# Designing a minibinder against an Acidiphilium peptidase-domain protein

The target was a peptidase S24/S26A/S26B/S26C domain-containing protein from an unclassified Acidiphilium.

Target sequence: MEGPIDLSEILDLRRPSRYPVRVAGDALARRGILSGDILIADAATPPAPGKVAVVMLAGDVLVAQLAWRNGQWQLLSGRAGTEPVPVEGDDAEIWAIITGLVRTQV

Starting minibinder: SRKEIILERKPEVHGLIQQIKDLVAEYAELSENPEDVSMKAKKFIDEDGDKMILLTITAPESMMEEMFEDIVRLMKKNGVYLQN

Modelled complex:
Amino acid sequence: MEGPIDLSEILDLRRPSRYPVRVAGDALARRGILSGDILIADAATPPAPGKVAVVMLAGDVLVAQLAWRNGQWQLLSGRAGTEPVPVEGDDAEIWAIITGLVRTQV
Amino acid sequence: SRKEIILERKPEVHGLIQQIKDLVAEYAELSENPEDVSMKAKKFIDEDGDKMILLTITAPESMMEEMFEDIVRLMKKNGVYLQN
Repeated sequence: MEGPIDLSEILDLRRPSRYPVRVAGDALARRGILSGDILIADAATPPAPGKVAVVMLAGDVLVAQLAWRNGQWQLLSGRAGTEPVPVEGDDAEIWAIITGLVRTQV
Repeated sequence: SRKEIILERKPEVHGLIQQIKDLVAEYAELSENPEDVSMKAKKFIDEDGDKMILLTITAPESMMEEMFEDIVRLMKKNGVYLQN
């Protein structure tokens, strides 16, 4: 028996490495992540292929799905036919991994 | 109109930067020209060798005062204070 549901416990929000991210746009819709969703990011979770990450890239801070190819991380596009973008150089950095999702607009 | 914020480049500030980005995006959604309201981030190393992030906030003058006051409020809530 699991007791009462406690969202702060389920989402592990007491960790200082965790923070909310609001989703804008539909680039991750094929991943089931919709505009208006709130994602829980964790800066202490290591990157892995297939995970969704918060990434600094080309002056932006954005959310994208990771792939590992040719010895480097790449960001997958949410649109067919669009090339993956390498996570490399001084203007690119993985900041956190998405560990949870909250949707209040059902 | 343009404002700059300089922060140490540490994982502890990523959450604050995300909150600032999300706040700027909310203001952009309220603007007649959302493309005029933005935040850009740039990594750099200062003259002492410390890893830093420069945030550049762009918005119409009529919106900037209110928006930047909200940004300063977020920074104070996270223990970060602007000088002058």

Every structure and outcome here was predicted by computer, and none was measured in an experiment.

## Trial 1

We begin in the binder's first helix, with Gly15 to Ile and Ile17 to Leu. Gly15 had grazed the target's Tyr19, while Ile17 had rested against its Trp95.

The modelled interface deteriorated sharply. No reliable pose emerged, so we cannot say which substitution was responsible.

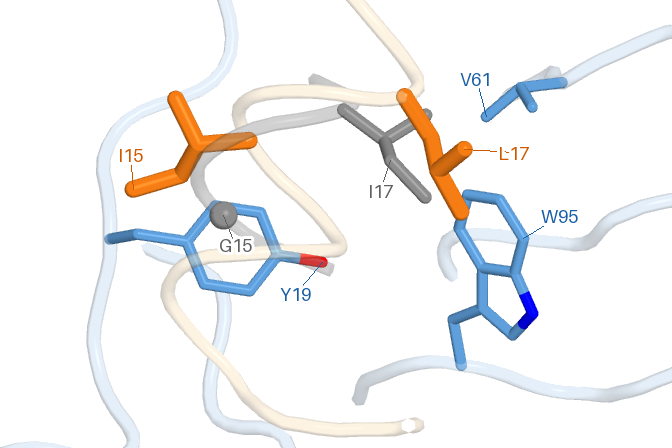
Ile17 to Leu and Gly15 to Ile near target Tyr19, Val61 and Trp95, with old side chains gray, new ones orange and target residues blue. Only one of the repeated predictions is pictured each time, with dashes for its possible hydrogen bonds; the text goes by what most predictions agree on, which may be fewer bonds.

## Trial 2

Next came Ile17 to Trp and Glu26 to Tyr in the same helix. Ile17 had touched the target's Trp95, and Glu26 had formed a salt bridge with its Arg22.

Predicted binding was greatly reduced, again without a dependable pose. Crowding by the bulky tryptophan or removal of the charge pair could have contributed.

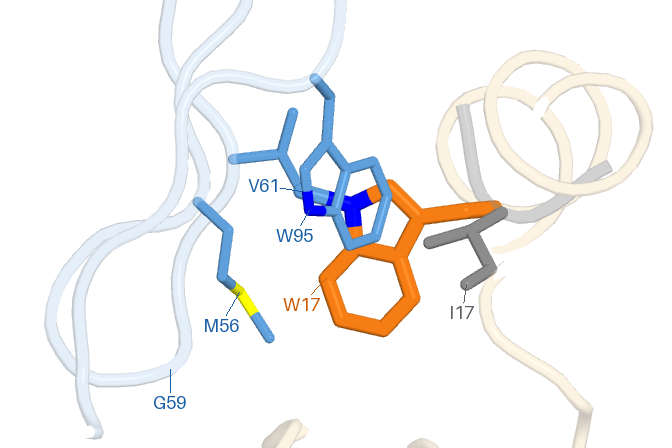
Ile17 to Trp, with target Met56, Gly59, Val61 and Trp95.

## Trial 3

This trial paired Arg9 to Ile, in a binder loop, with Lys42 to Glu, in the second strand. Arg9 had no consistent partner, and Lys42 only brushed the target's Met56.

The variant ranked far worse and could not be placed with confidence. Such sparse contacts do not explain the drop, though both substitutions removed positive charge.

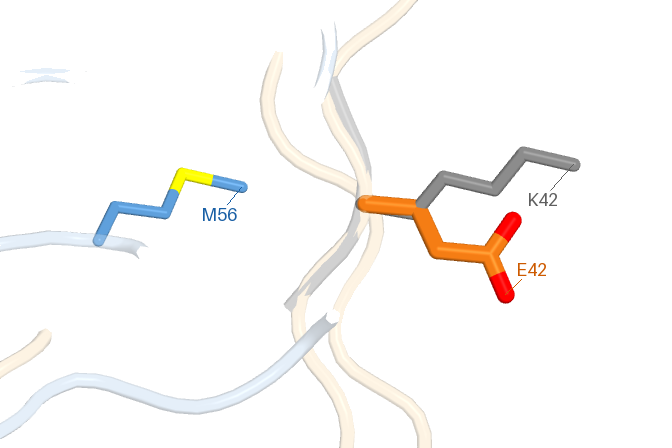
Lys42 to Glu near target Met56, with the variant overlaid on the earlier design's pose.

## Trial 4

Now consider Gln18 to Trp and Leu30 to Met, both in the first helix. Gln18 had lain against the target's Tyr19 and Val21, whereas Leu30 made no lasting contact.

The modelled interface improved, and this variant became the incumbent, the best design so far and the basis for further substitutions. Trp18 spread across the target's Val21, Val54, Val61, Leu62 and Val63, while Met30 stayed uninvolved. Covering that greasy patch with a broad ring probably outweighed the hydrogen bonds that binder Lys21 and Asp22 lost, although Trp18 was not tested alone.

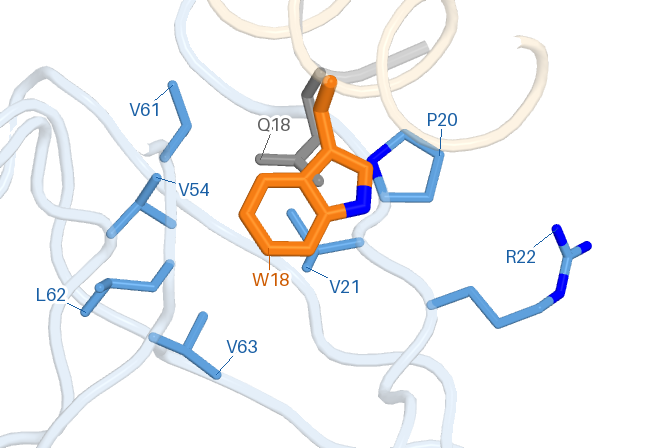
Gln18 to Trp, with target Pro20, Val21, Arg22, Val54, Val61, Leu62 and Val63.

## Trial 5

The binder's second strand received Met39 to Ala and Lys43 to Leu. Met39 had skimmed the target's Gly59. Lys43 had touched its Met56 and Asp90 and hydrogen-bonded to the backbone of Ala92.

Together these were expected to reduce affinity. Ala39 remained peripheral, while Leu43 lay against the target's Met56, Asp91 and Glu93, with a backbone hydrogen bond to Asp91. A neutral hydrocarbon probably suited this acidic neighbourhood less than a positive side chain did.

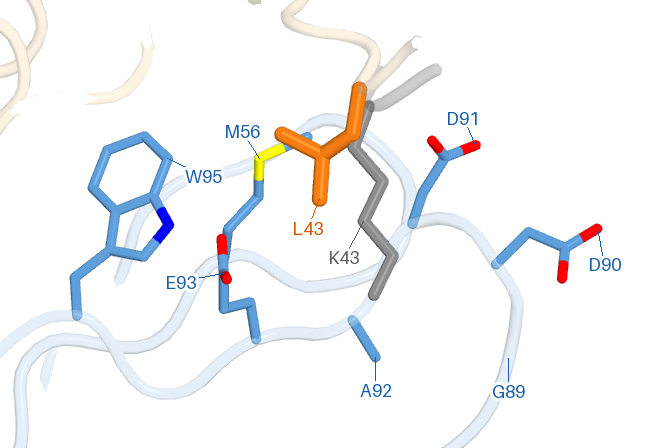
Lys43 to Leu, with target Met56, Gly89 through Glu93, and Trp95.

## Trial 6

Here the substitutions were Lys21 to Asp in the helix and Ala41 to Gln in the strand. Lys21 had leaned on the target's Val61. Ala41 had touched its Met56 and shared a backbone hydrogen bond with Gly59.

The result was expected to be a much weaker binder, and it had no convincing pose. Aspartate may have been repelled by the target's Asp60, or glutamine may have crowded the backbone pairing.

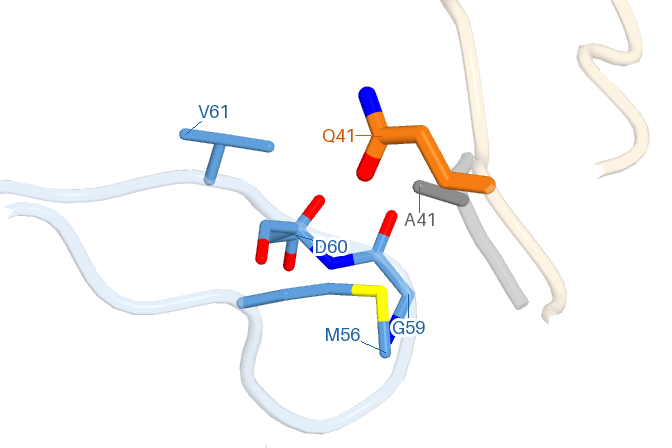
Ala41 to Gln, with target Met56, Gly59, Asp60 and Val61.

## Trial 7

We turn to Ile17 to Tyr and Lys40 to Arg. Ile17 had sat against the target's Trp95, and Lys40, on the strand, against its Gly59.

This design ranked worse than the incumbent. Tyr17 reached the target's Val61 as well as Trp95, and Arg40 hydrogen-bonded to the backbone of its Ala58. However, binder Lys21 lost its packing with Val61, and Ala41 with Met56. The larger ring may have displaced its neighbours.

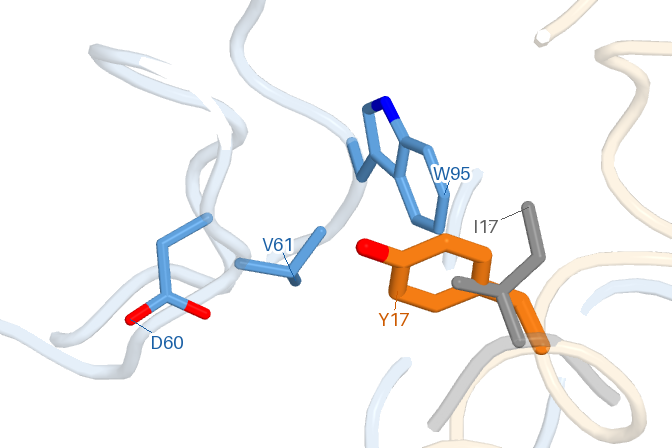
Ile17 to Tyr, with target Asp60, Val61 and Trp95.

## Trial 8

Two side chains shrank: His14 to Ala in the helix and Ala41 to Gly in the strand. His14 had contacted the target's Tyr19 and Trp95, while Ala41 had met its Met56 and Gly59.

Predicted binding was reduced. Ala14 retained only Tyr19, and Gly41 only the backbone bond to Gly59. Both gave up nonpolar contact, which probably loosened the fit.

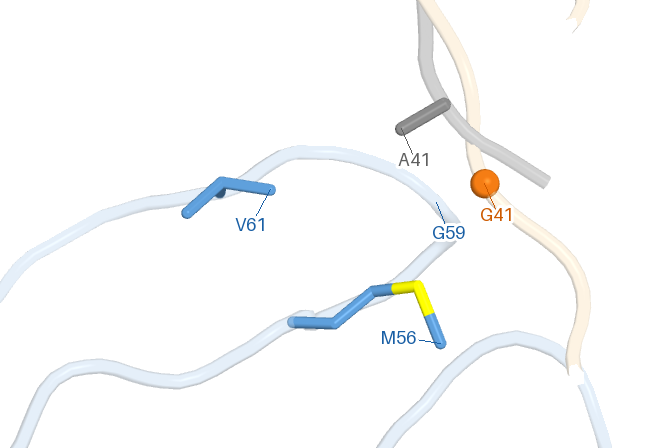
Ala41 to Gly, with target Met56, Gly59 and Val61.

## Trial 9

Arg9 to Ile returned, this time with Lys40 to Trp. In the incumbent, Arg9 had formed a salt bridge with the target's Glu93, and Lys40 had touched its Gly59.

The modelled interface deteriorated. Ile9 found no regular partner, while Trp40 lay over the target's Ala58 and Gly59. Those small residues offered the ring little surface, perhaps too little to repay the lost salt bridge.

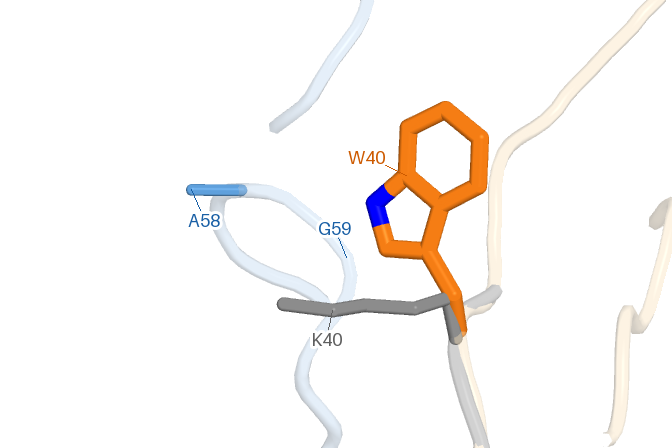
Lys40 to Trp, with target Ala58 and Gly59.

## Trial 10

The next pair was His14 to Tyr and Lys43 to Arg. His14 had nestled against the target's Tyr19 and Trp95. Lys43 had contacted its Met56, Asp90 and the backbone of Ala92.

These substitutions were expected to enhance affinity, and both entered the new incumbent. Tyr14 kept its aromatic partners and added the target's Ala43. Arg43 formed a salt bridge with the target's Glu93 and hydrogen bonds to the backbone of Gly89 and Asp90. Arginine's broad, charged tip can engage several oxygens at once, but the larger ring at 14 may have mattered too.

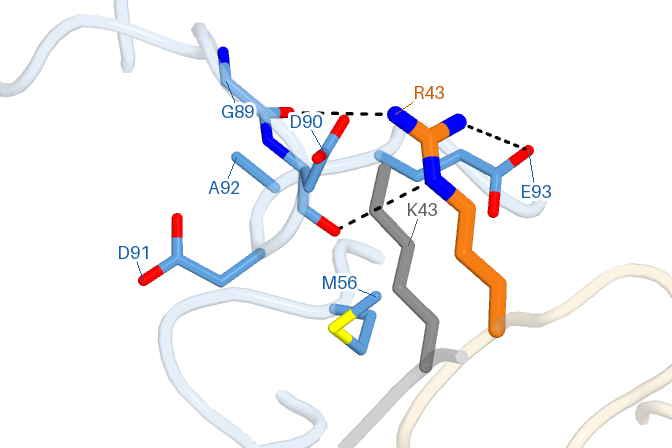
Lys43 to Arg, with target Met56 and Gly89 through Glu93.

## Trial 11

Back in the helix, we have Pro11 to Tyr and Trp18 to Ile. Pro11 had touched the target's Ser17, while Trp18 had covered its Tyr19 and the valine-rich patch.

Predicted binding fell steeply. Tyr11 added the target's Pro16 and Ala43, but Ile18 reached only its Val21 and Val61. Being hydrophobic was apparently insufficient without tryptophan's breadth, though replacing proline may also have disturbed the helix's beginning.

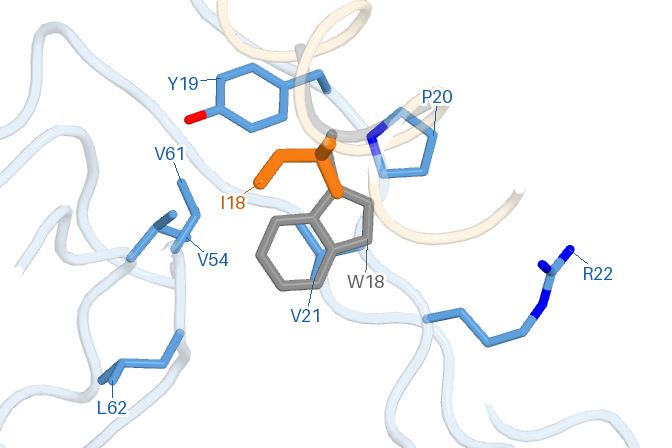
Trp18 to Ile, with target Tyr19 through Arg22, Val54, Val61 and Leu62.

## Trial 12

This trial combined Arg9 to Ile with Trp18 to Tyr. Arg9 had paired with the target's Glu93, and Trp18 had spanned the same hydrophobic patch.

The design ranked far worse. Ile9 made no stable contact, and Tyr18 kept the target's valines but missed its Tyr19 and Leu62. A smaller ring with a polar hydroxyl may have fitted less well, compounding the loss of the salt bridge.

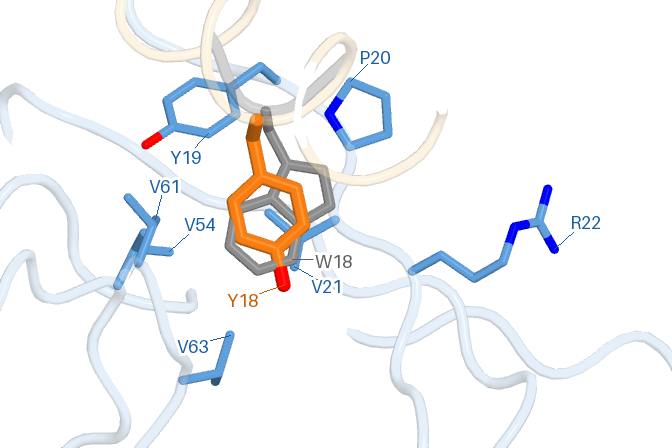
Trp18 to Tyr, with target Tyr19 through Arg22, Val54, Val61 and Val63.

## Trial 13

Now take Lys21 to Arg with Ala41 to Gly. Lys21 had pressed against the target's Val61. Ala41, besides bonding to the target's Gly59, had touched Trp95 in this incumbent.

The variant was expected to be a weaker binder. Arg21 kept its packing and added a hydrogen bond to the Val61 backbone, but Gly41 lost Trp95. As in trial 8, the missing methyl group or glycine's flexibility may have been costly.

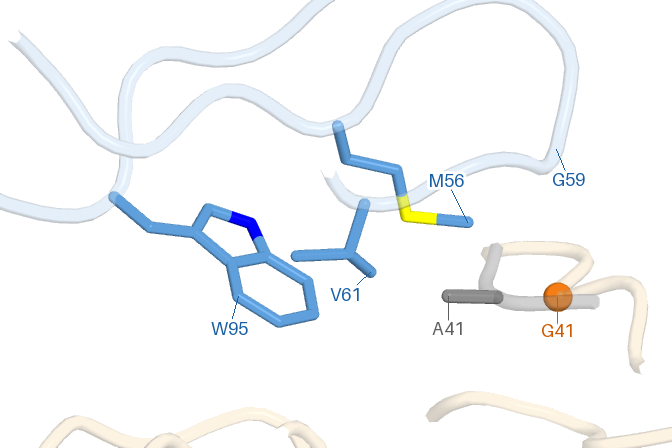
Ala41 to Gly, with target Met56, Gly59, Val61 and Trp95.

## Trial 14

Near the binder's amino terminus came Lys3 to Arg and Arg9 to His. Lys3, in the first strand, had no persistent target contact, while Arg9 had held its salt bridge with the target's Glu93.

Predicted binding was improved, making this the incumbent. Arg3 remained uninvolved, and His9 hydrogen-bonded to Glu93. Binder Trp18 and Lys21 gained hydrogen bonds to the target's backbone at Arg22 and Val61, respectively. Histidine may have preserved a polar link while letting the helix settle, though neither substitution was isolated.

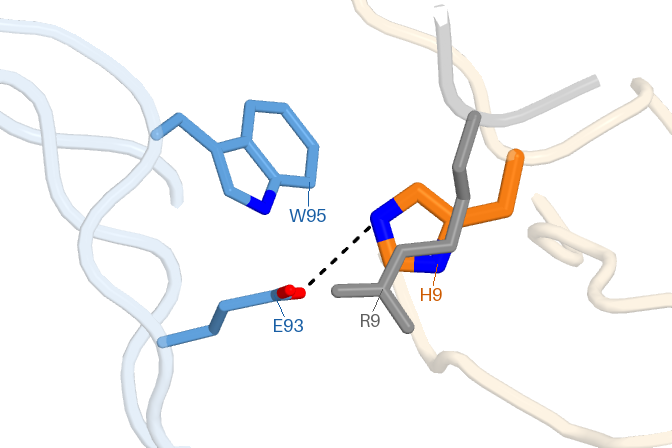
Arg9 to His, with target Glu93 and Trp95.

## Trial 15

The helix then received Ile17 to Phe and Lys21 to Arg. Ile17 had contacted the target's Trp95, while Lys21 had lain against its Val61 and bonded to that residue's backbone.

The modelled interface deteriorated markedly. Phe17 added the target's Val61, and Arg21 gained a salt bridge with its Asp60. Meanwhile, binder Lys40 lost its own bridge to Asp60, and Trp18 lost its hydrogen bond. The larger side chains may have upset an already snug arrangement.

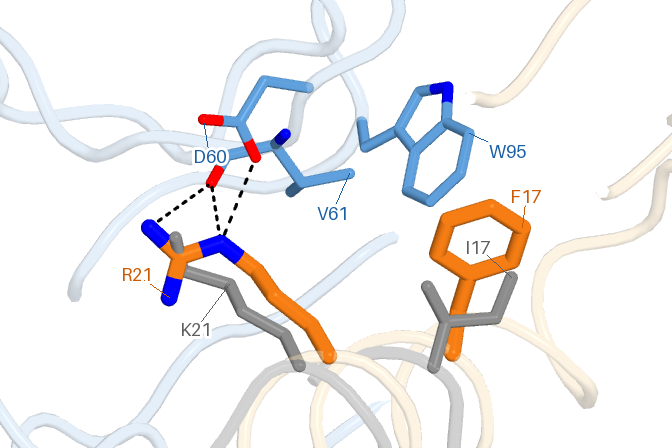
Lys21 to Arg and Ile17 to Phe, with target Asp60, Val61 and Trp95.

## Trial 16

Here we have Trp18 to Glu and Lys21 to Leu. Trp18 had covered the target's hydrophobic patch and bonded to its Arg22 backbone, while Lys21 had engaged its Val61.

This pair was expected to reduce affinity. Glu18 touched only the target's Tyr19 and Val21, and Leu21 scarcely reached Val61. Uncovering the patch and losing both hydrogen bonds probably hurt, though the contacts do not explain why the drop was milder than in trials 11 and 12.

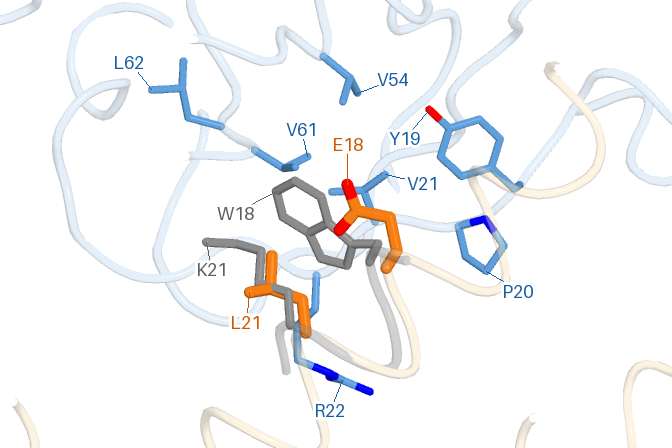
Trp18 to Glu and Lys21 to Leu, with target Tyr19 through Arg22, Val54, Val61 and Leu62.

## What the target wants

The best design came from trial 14 and carried Lys3 to Arg, Arg9 to His, His14 to Tyr, Gln18 to Trp, Leu30 to Met and Lys43 to Arg. It ranked far better than the start, with a confidently predicted interface.

Final minibinder: SRREIILEHKPEVYGLIWQIKDLVAEYAEMSENPEDVSMKAKRFIDEDGDKMILLTITAPESMMEEMFEDIVRLMKKNGVYLQN

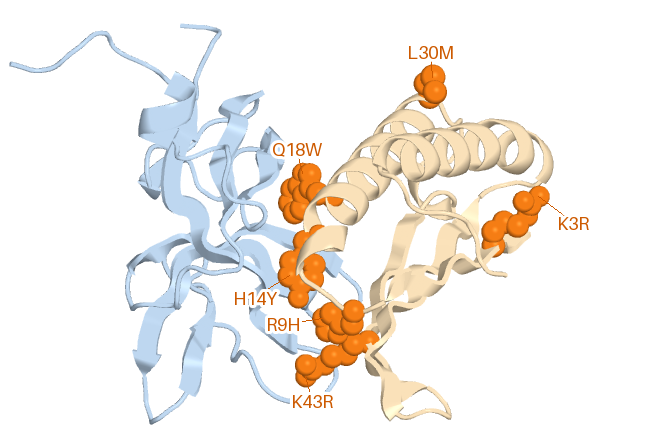
The whole final complex, with the target pale blue, the binder pale orange and side chains differing from the start as orange spheres.

Because substitutions came in pairs, each preference is an inference. On the binder's helix, the predictions favored tryptophan at 18 over the target's hydrophobic patch, tyrosine at 14 against its Tyr19 and Trp95, and lysine at 21 beside its Val61. Binder Ile17 and Ile53 also packed against Trp95.

On the binder's strand, they favored alanine at 41, where its backbone paired with the target's Gly59, and lysine at 40 near its Asp60. The target's acidic region around Glu93 suited arginine at binder position 43 and a hydrogen-bonding histidine at 9.

The predictions argued against aromatic rings at 17, smaller residues at 18, glycine or glutamine at 41, and purely hydrocarbon side chains at 9, 21 or 43. Overall, they favored broad rings where the target offered nonpolar surface, compact residues where space looked tight, and hydrogen-bond donors facing its acids and exposed backbone.